The nanobody in this run covers a mostly helical surface of a bacterial GIY-YIG domain-containing protein, where aliphatic side chains lie among lysines, and extends onto neighbouring strand and loop residues. All structures and binding outcomes here are computational predictions, not measurements.

Target sequence: MNDKGYFVYILLCADGTFYTGTSNDVDKRVKTHNSGKGAKYTKTRRPVKLLYTEKLTDKSAALKREIEIKKLSRMKKEKLLDMNGINWR

Starting nanobody: QVQLVESGGGLVQAGGSLRLSCVVSGSDISGYTPGWYRQAPGKQRELVAAINIAGIIYYVDSVKGRFTISKDNAKKTVYLQMNSLKPEDTADYFCNLLETGEGGGEVWGQGTQVTVSS

Co-folded model of the target and the binder:
């Protein structure tokens, strides 16, 4: 049982694009991304910066939310960040 | 180009089991979030199960405890083990790969029919 919960997160990549993922320990996952062992997409777009986290009730809910966010257009992702007071520019 | 081929569907009696396979060609699967969707006649396609690159898994409530998604990166294959099948599981089942990163596209298979008779 993880005492940190289950989170969906959004990263800002070095090329200005967003990456969405799920983790039970987002701080550790960001370090893994920046070490080049996180994902193929982020490996070539390092460094990455954490912009947004959202806690979900369980890991299944977190993955469902990750898929929903991944399918959002860039404009809708920007709106999500703006509505949460995130400075992504 | 990335292609997905599903297999393992068929006719099975209620309470039975089937194992669906989705073989991916043209790419490895480690950069994607594989998923299984289903669509019954007259209904919207629904996400049944998915597994992301970190190994986190989603199941729709109606299949929890009965279905298991898995993948084998070396074989470029995604599986759906379906146990304790019910007539309401009758649908076309589609394998899907969701690209990571911004603008994520989807790659779909052609589907495999599962029919569960009572």
């Amino acid at each position: 049982m993880n005492d940190k919960g289950y989170f969906v997160y959004i990263l800002l990549c070095a090329d200005g694009t967003f990456y969405t993922g799920t983790s039970n320990d987002v701080d550790k996952r960001v370090k893994t991304h920046n070490s080049g062992k996180g994902a193929k997409y982020t490996k070539t777009r390092r460094p990455v910066k954490l912009l947004y986290t959202e806690k979900l009730t369980d890991k299944s809910a977190a993955l469902k939310r990750e898929i929903e966010i991944k399918k959002l257009s860039r404009m809708k992702k920007e709106k999500l960040l703006d509505m949460n007071g995130i400075n992504w520019r | 180009q990335v292609q997905l081929v599903e297999s393992g569907g068929g006719l099975v009696q209620a309470g039975g089991s089937l194992r669906l396979s989705c073989v991916v060609s043209g790419s490895d699967i480690s950069g994607y979030t594989p998923g299984w969707y289903r669509q019954a006649p007259g209904k919207q396609r629904e996400l049944v199960a998915a597994i992301n690159i970190a190994g986190i898994i989603y199941y729709v409530d109606s299949v929890k405890g009965r279905f298991t998604i898995s993948k084998d990166n070396a074989k470029k294959t995604v599986y759906l083990q379906m146990n304790s099948l019910k007539p309401e599981d009758t649908a076309d089942y589609f394998c899907n790969l969701l690209e990571t990163g911004e603008g994520g596209g989807e790659v779909w298979g052609q589907g495999t029919q599962v029919t569960v008779s009572s």

In the starting model, binder CDR2 lies against target K59, S60, L63 and K64, while CDR3 reaches from target I67 and K71 to F18 and R74. Each round modifies the baseline, meaning the best design so far, and only substitutions that improve on it are carried forward. Target residues are labelled as such; all others belong to the binder.

## Round 1: CDR2 and CDR3

Changing N to D at position 52, Y to S at 58, L to V at 98 and G to N at 101 gives a design that ranks far lower than the start. No reliable pose emerges, so only the old contacts offer clues. N52 hydrogen-bonds to target E66, which would probably repel aspartate. Shortening Y58 and L98 may also sacrifice packing on target L63 and I67, respectively.

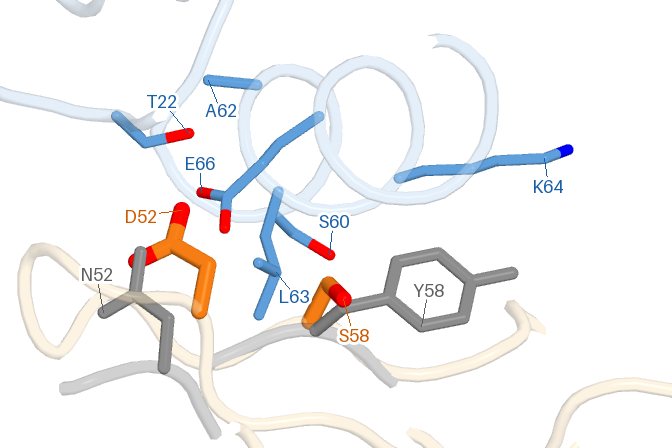
Y to S at 58 and N to D at 52, laid onto the earlier pose near target L63, K64 and E66, with old side chains gray, new ones orange and target residues blue. Only one of the repeated predictions is pictured each time, with dashes for its possible hydrogen bonds; the text follows the consensus of the predictions, so the two can differ.

## Round 2: positions 58 and 102

With Y to Q at position 58 and E to H at 102, the design ranks far worse and cannot be placed with confidence. In the baseline, E102 of CDR3 forms a salt bridge with target R74 and hydrogen-bonds to the backbone of target F18. Histidine lacks the negative charge, although losing the ring at 58 could matter as much.

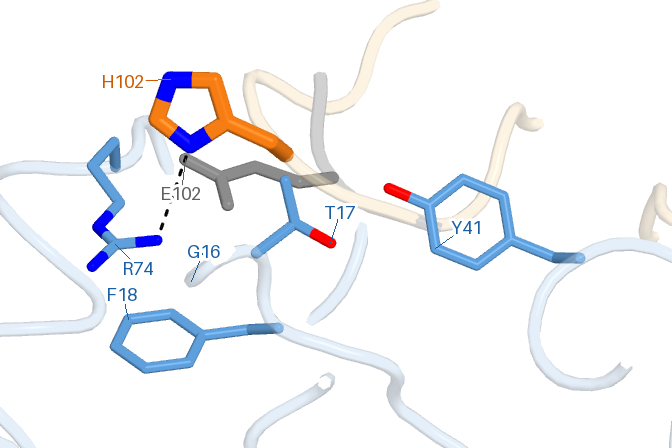
E to H at 102, with target T17, F18 and R74.

## Round 3: position 53

Substituting I to T at position 53 in CDR2 leaves the ranking essentially unchanged. Isoleucine rests against target A39, whereas threonine finds no lasting partner, which suggests that this contact contributes little. The baseline keeps I53.

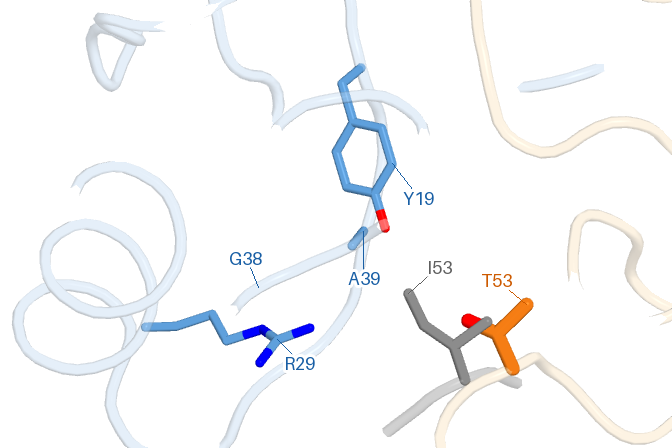
I to T at 53, with target Y19, R29 and A39.

## Round 4: along CDR2

Together, I to L at position 53, I to P at 57, Y to K at 58 and Y to F at 59 are expected to reduce affinity sharply. The pose is too uncertain to read. Proline may distort the backbone, and lysine puts a positive charge where Y58 lay against target K64, but neither effect is isolated.

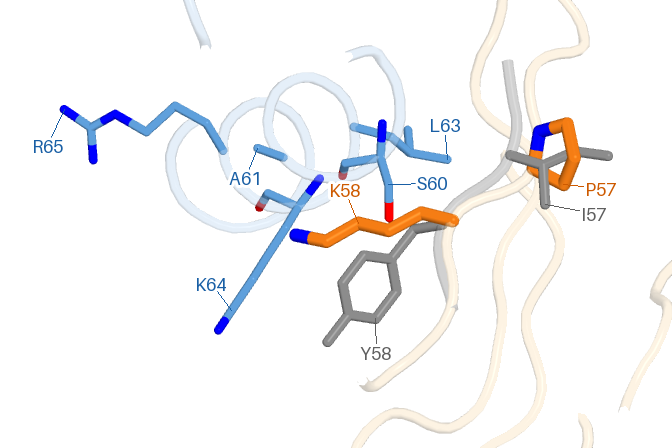
Y to K at 58 and I to P at 57, laid onto the earlier pose near target S60, L63 and K64.

## Round 5: positions 57 and 99

The modelled interface improves with I to T at position 57 in CDR2 and E to N at 99 in CDR3. Where I57 only grazes the surface, T57 makes a backbone hydrogen bond to target S60. Position 99 brushes target K70 before and after. These small differences do not establish which substitution helps, and both enter the baseline.

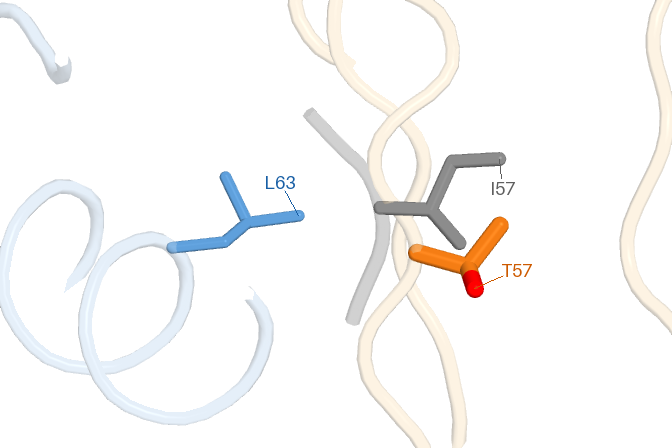
I to T at 57, with target L63.

## Round 6: position 56

Changing I to Y at position 56 in CDR2 is predicted to stabilize the complex. Isoleucine contacts target K59 and L63. Tyrosine keeps these, spreads onto target T22 and A62, and hydrogen-bonds to the backbone of target N24. Nearby, N52 gains a hydrogen bond to target T22. The larger ring appears to fill the space between helix and strand, and Y56 is kept.

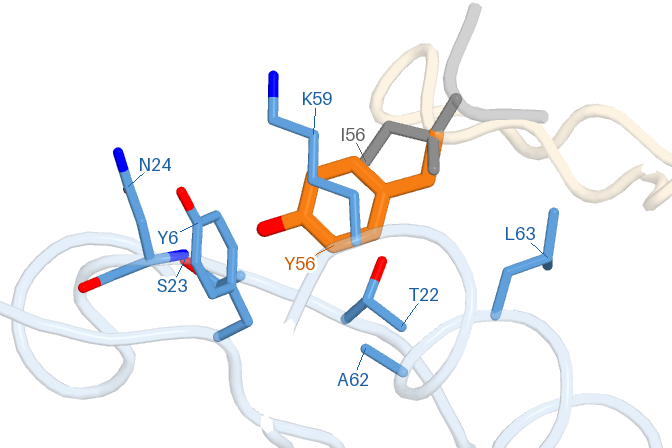
I to Y at 56, with target T22, N24, K59, A62 and L63.

## Round 7: position 106

The variant with E to W at position 106 in CDR3 ranks lower. Glutamate forms a salt bridge with target K71, while tryptophan makes no persistent contact. Framework Y37 also loses its hydrogen bond to that lysine. Added packing between T100 and target Y19 apparently does not make up for these polar interactions.

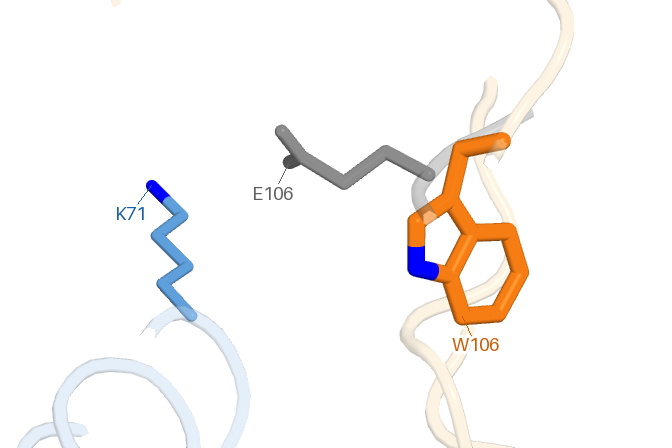
E to W at 106, with target K71.

## Round 8: across the CDRs

The modelled interface deteriorates markedly with T to N at position 33, I to Y at 53, Y to H at 58 and E to D at 106. Y53 gains hydrogen bonds to target T22 and R29, and H58 to target S60. However, position 33 in CDR1 loses target I67 and K70 while keeping target E66, and both D106 and Y37 let go of target K71. Aspartate may be too short to reach that lysine, though the combination prevents assigning blame.

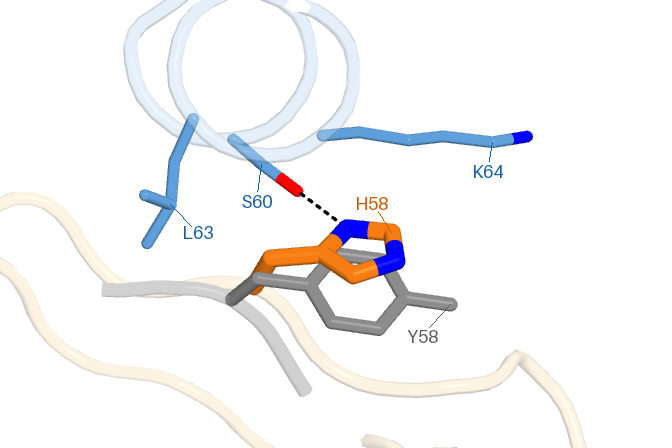
Y to H at 58, with target S60, L63 and K64.

## Round 9: position 33

On its own, T to N at position 33 ranks level with the baseline and is not adopted. Asparagine retains the hydrogen bond to target E66 but gives up threonine's contacts with target I67 and K70. Backbone pairing between E102 and target F18 also lapses. This substitution alone therefore does not account for the drop in round 8.

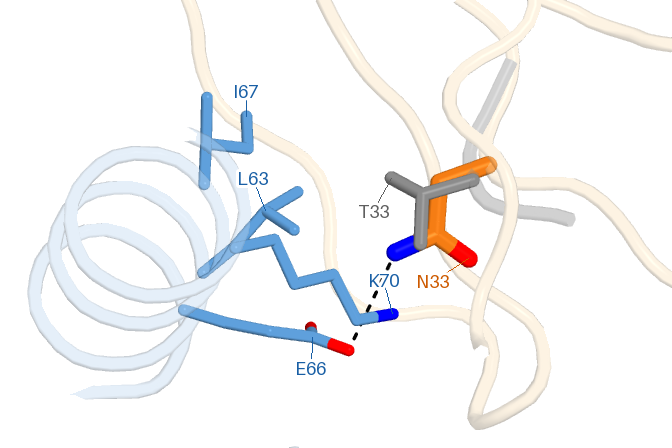
T to N at 33, with target E66, I67 and K70.

## Round 10: positions 33, 57, 100 and 102

Combining T to H at position 33, T to Q at 57, T to L at 100 and E to W at 102 is predicted to destabilize the complex severely. No dependable pose results. In the baseline, T57 and T100 now only skim the target, so the likelier costs are the hydrogen bonds from T33 to target E66 and K70 and the salt bridge from E102 to target R74.

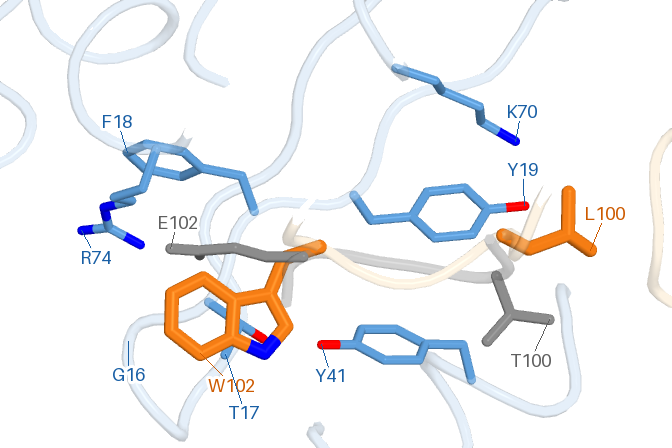
E to W at 102 and T to L at 100, with target F18, Y19 and R74.

## Round 11: position 100

Substituting T to S at position 100 in CDR3 is expected to enhance affinity. Threonine makes only glancing contact with target Y19 and Y41. Serine settles against target Y19, pairs backbone to backbone with target T20 and hydrogen-bonds to target K70. Elsewhere, A50 gains packing on target L63. Removing a methyl group plausibly lets the loop approach the strand more closely, and S100 joins the baseline.

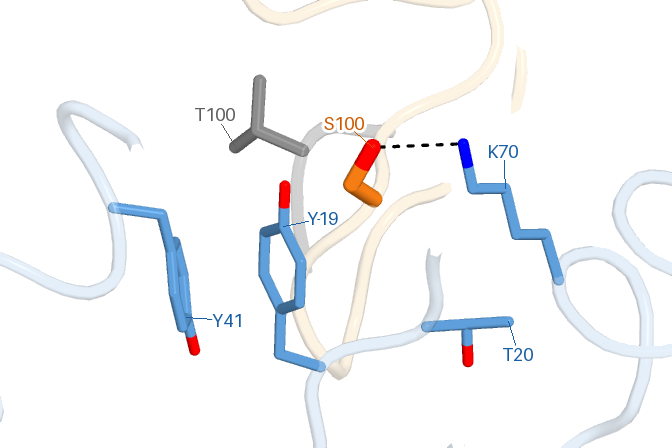
T to S at 100, with target Y19, T20 and K70.

## Round 12: positions 53, 56, 105 and 106

A design with I to T at position 53, Y to F at 56, G to R at 105 and E to Q at 106 ranks worse. F56 preserves the ring's packing and adds target Y6, while T53 and R105 have no stable partner. Neutral Q106 loses the salt bridge to target K71, a plausible cost given round 7. CDR3 backbone pairing also shifts, forming between G104 and target K70 but breaking between E102 and target F18.

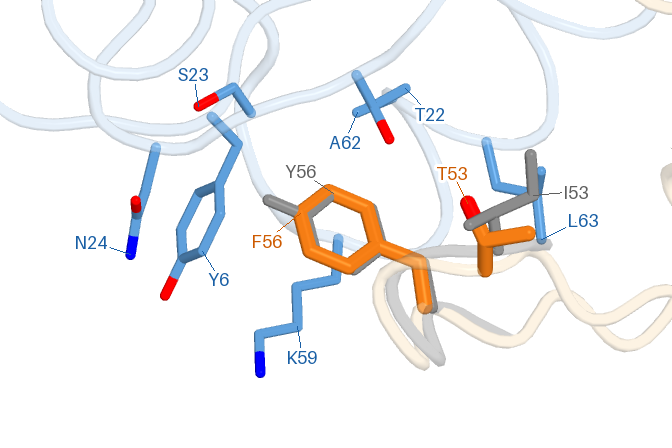
Y to F at 56 and I to T at 53, with target Y6, T22, K59 and L63.

## Round 13: CDR1 and CDR2

With G to D at position 31, T to N at 33, P to S at 34 and A to E at 54, the design ranks higher. Unlike glycine, D31 engages the surface, lying against target A39 and K40 and hydrogen-bonding to the backbone of target K40 and Y41. E54 replaces a marginal contact at target T22 with a salt bridge to target R29. N33 bonds to target E66 and K70, position 34 stays off the interface, and E102 loses its backbone pairing with target F18.

The new carboxylates seem to suit these positive and hydrogen-bond-donating groups, but no substitution can be credited individually. All four are carried forward.

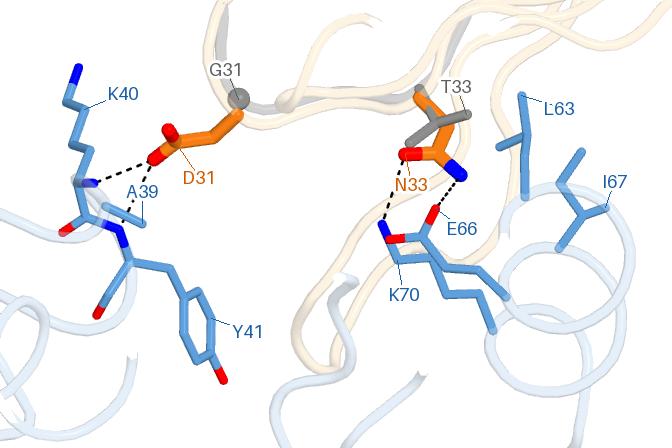
T to N at 33 and G to D at 31, with target K40, Y41, E66 and K70.

## Round 14: positions 54 and 102

Changing E to Y at position 54 and E to F at 102 is expected to reduce affinity greatly. The binder has no convincing placement. In the baseline these glutamates pair with target R29 and R74, and uncharged rings presumably cannot replace that attraction.

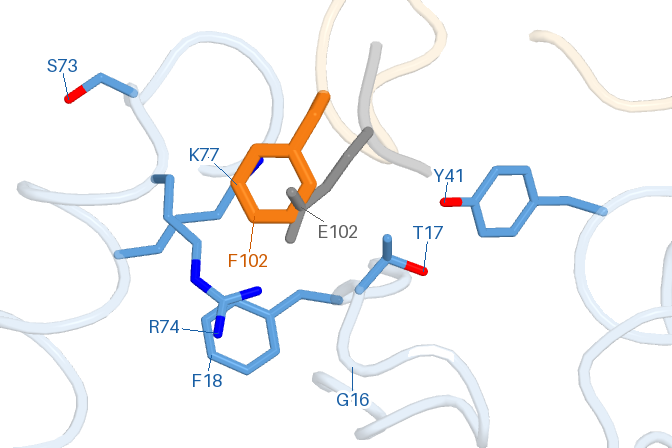
E to F at 102, with target F18, Y41 and R74.

## Round 15: positions 50, 54, 99 and 106

The combination of A to T at position 50, E to K at 54, N to R at 99 and E to Y at 106 ranks far lower. Without a trustworthy pose, explanations are tentative. Acidic partners for target R29 and K71 disappear, and positive charges arrive near target R29 and K70. Threonine may also crowd target L63, where A50 of CDR2 fits.

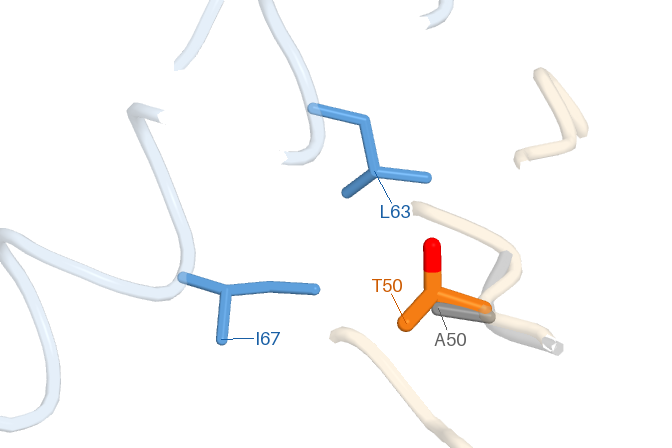
A to T at 50, laid onto the earlier pose near target L63 and I67.

## Round 16: position 33 again

After N to Y at position 33, the modelled interface deteriorates. Tyrosine lies against target L63 and I67 but forfeits asparagine's hydrogen bonds to target E66 and K70. This site appears better served by a small polar side chain than by added hydrophobic contact.

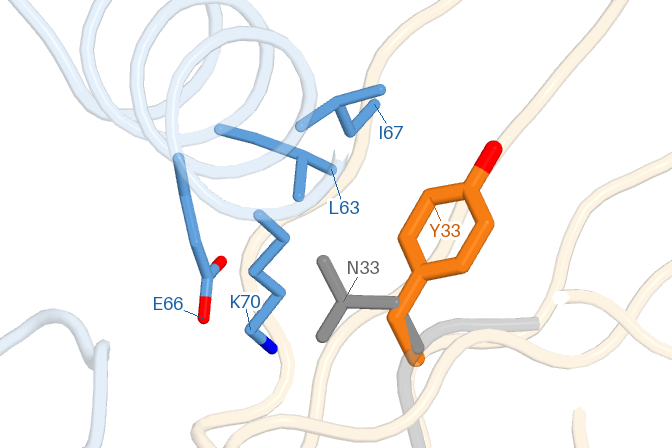
N to Y at 33, with target L63, E66, I67 and K70.

## Round 17: positions 31, 52, 58 and 100

Introducing D to E at position 31, N to D at 52, Y to F at 58 and S to N at 100 is predicted to destabilize the complex strongly. F58 and N100 keep their predecessors' partners, while E31 loses the hydrogen bond to target Y41. E102 trades its own bond to target Y41 for backbone pairing with target F18. The clearest suspect is D52, which turns a hydrogen bond with target E66 into a close approach of negative charges, although it is not tested alone.

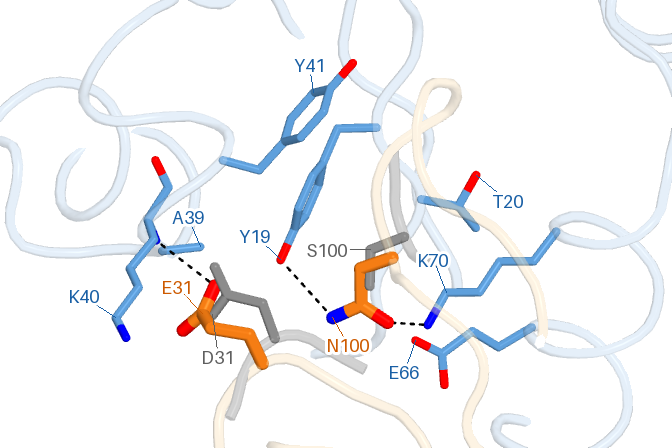
S to N at 100 and D to E at 31, with target Y19, T20, K40, Y41 and K70.

## Round 18: positions 33, 52, 58 and 98

The variant carrying N to T at position 33, N to F at 52, Y to R at 58 and L to Y at 98 ranks far worse, and its pose is unresolved. Earlier baselines tolerate T33, which points toward the other substitutions. F52 cannot reproduce the side-chain hydrogen bonds to target T22 and E66, R58 would sit near target K64, and Y98 may be too bulky beside target I67.

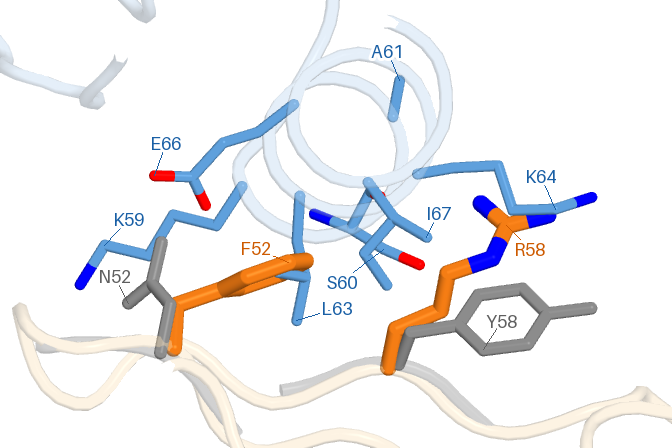
N to F at 52 and Y to R at 58, laid onto the earlier pose near target L63, K64 and E66.

## The resulting design

The best design comes from round 13. It ranks far higher than the start, and its interface is predicted with confidence. Its new residues are D31, N33, S34, E54, Y56, T57, N99 and S100.

Final nanobody: QVQLVESGGGLVQAGGSLRLSCVVSGSDISDYNSGWYRQAPGKQRELVAAINIEGYTYYVDSVKGRFTISKDNAKKTVYLQMNSLKPEDTADYFCNLLNSGEGGGEVWGQGTQVTVSS

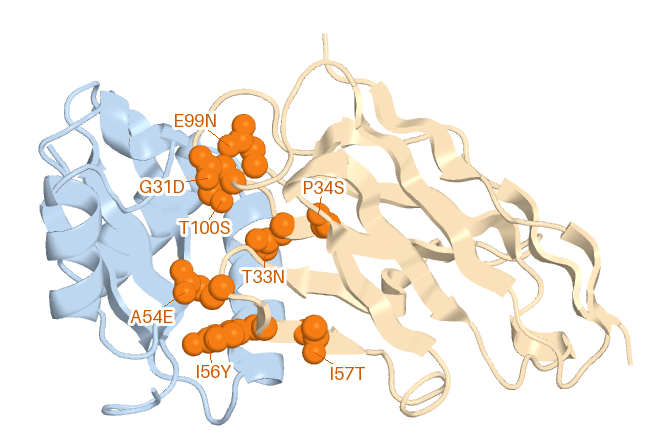
The whole final complex, with the target pale blue, the binder pale orange and side chains that differ from the start as orange spheres.

## What this target wants

The predictions favor hydrophobic packing on the helix around target L63 and I67, supplied by A50, L98 and aromatic rings at 56 and 58. Beside it they favor small polar side chains: asparagine or threonine at 33 and asparagine at 52 around target E66 and K70, and serine at 100 against the strand at target Y19 and T20. The gains from Y56 and S100 are the best supported, since each is tested alone.

Around this core, the models favor acidic residues facing positive charges: D28 and D31 at target K40, E54 at target R29, E102 at target R74 and E106 at target K71, assisted by framework Y37.

The predictions argue against a large ring at 33 and against giving up glutamate at 106. On the weaker evidence of combined substitutions, they also disfavor replacing E54 or E102, putting a nonaromatic residue at 58, and placing an acid at 52, where the target's own E66 is already negative.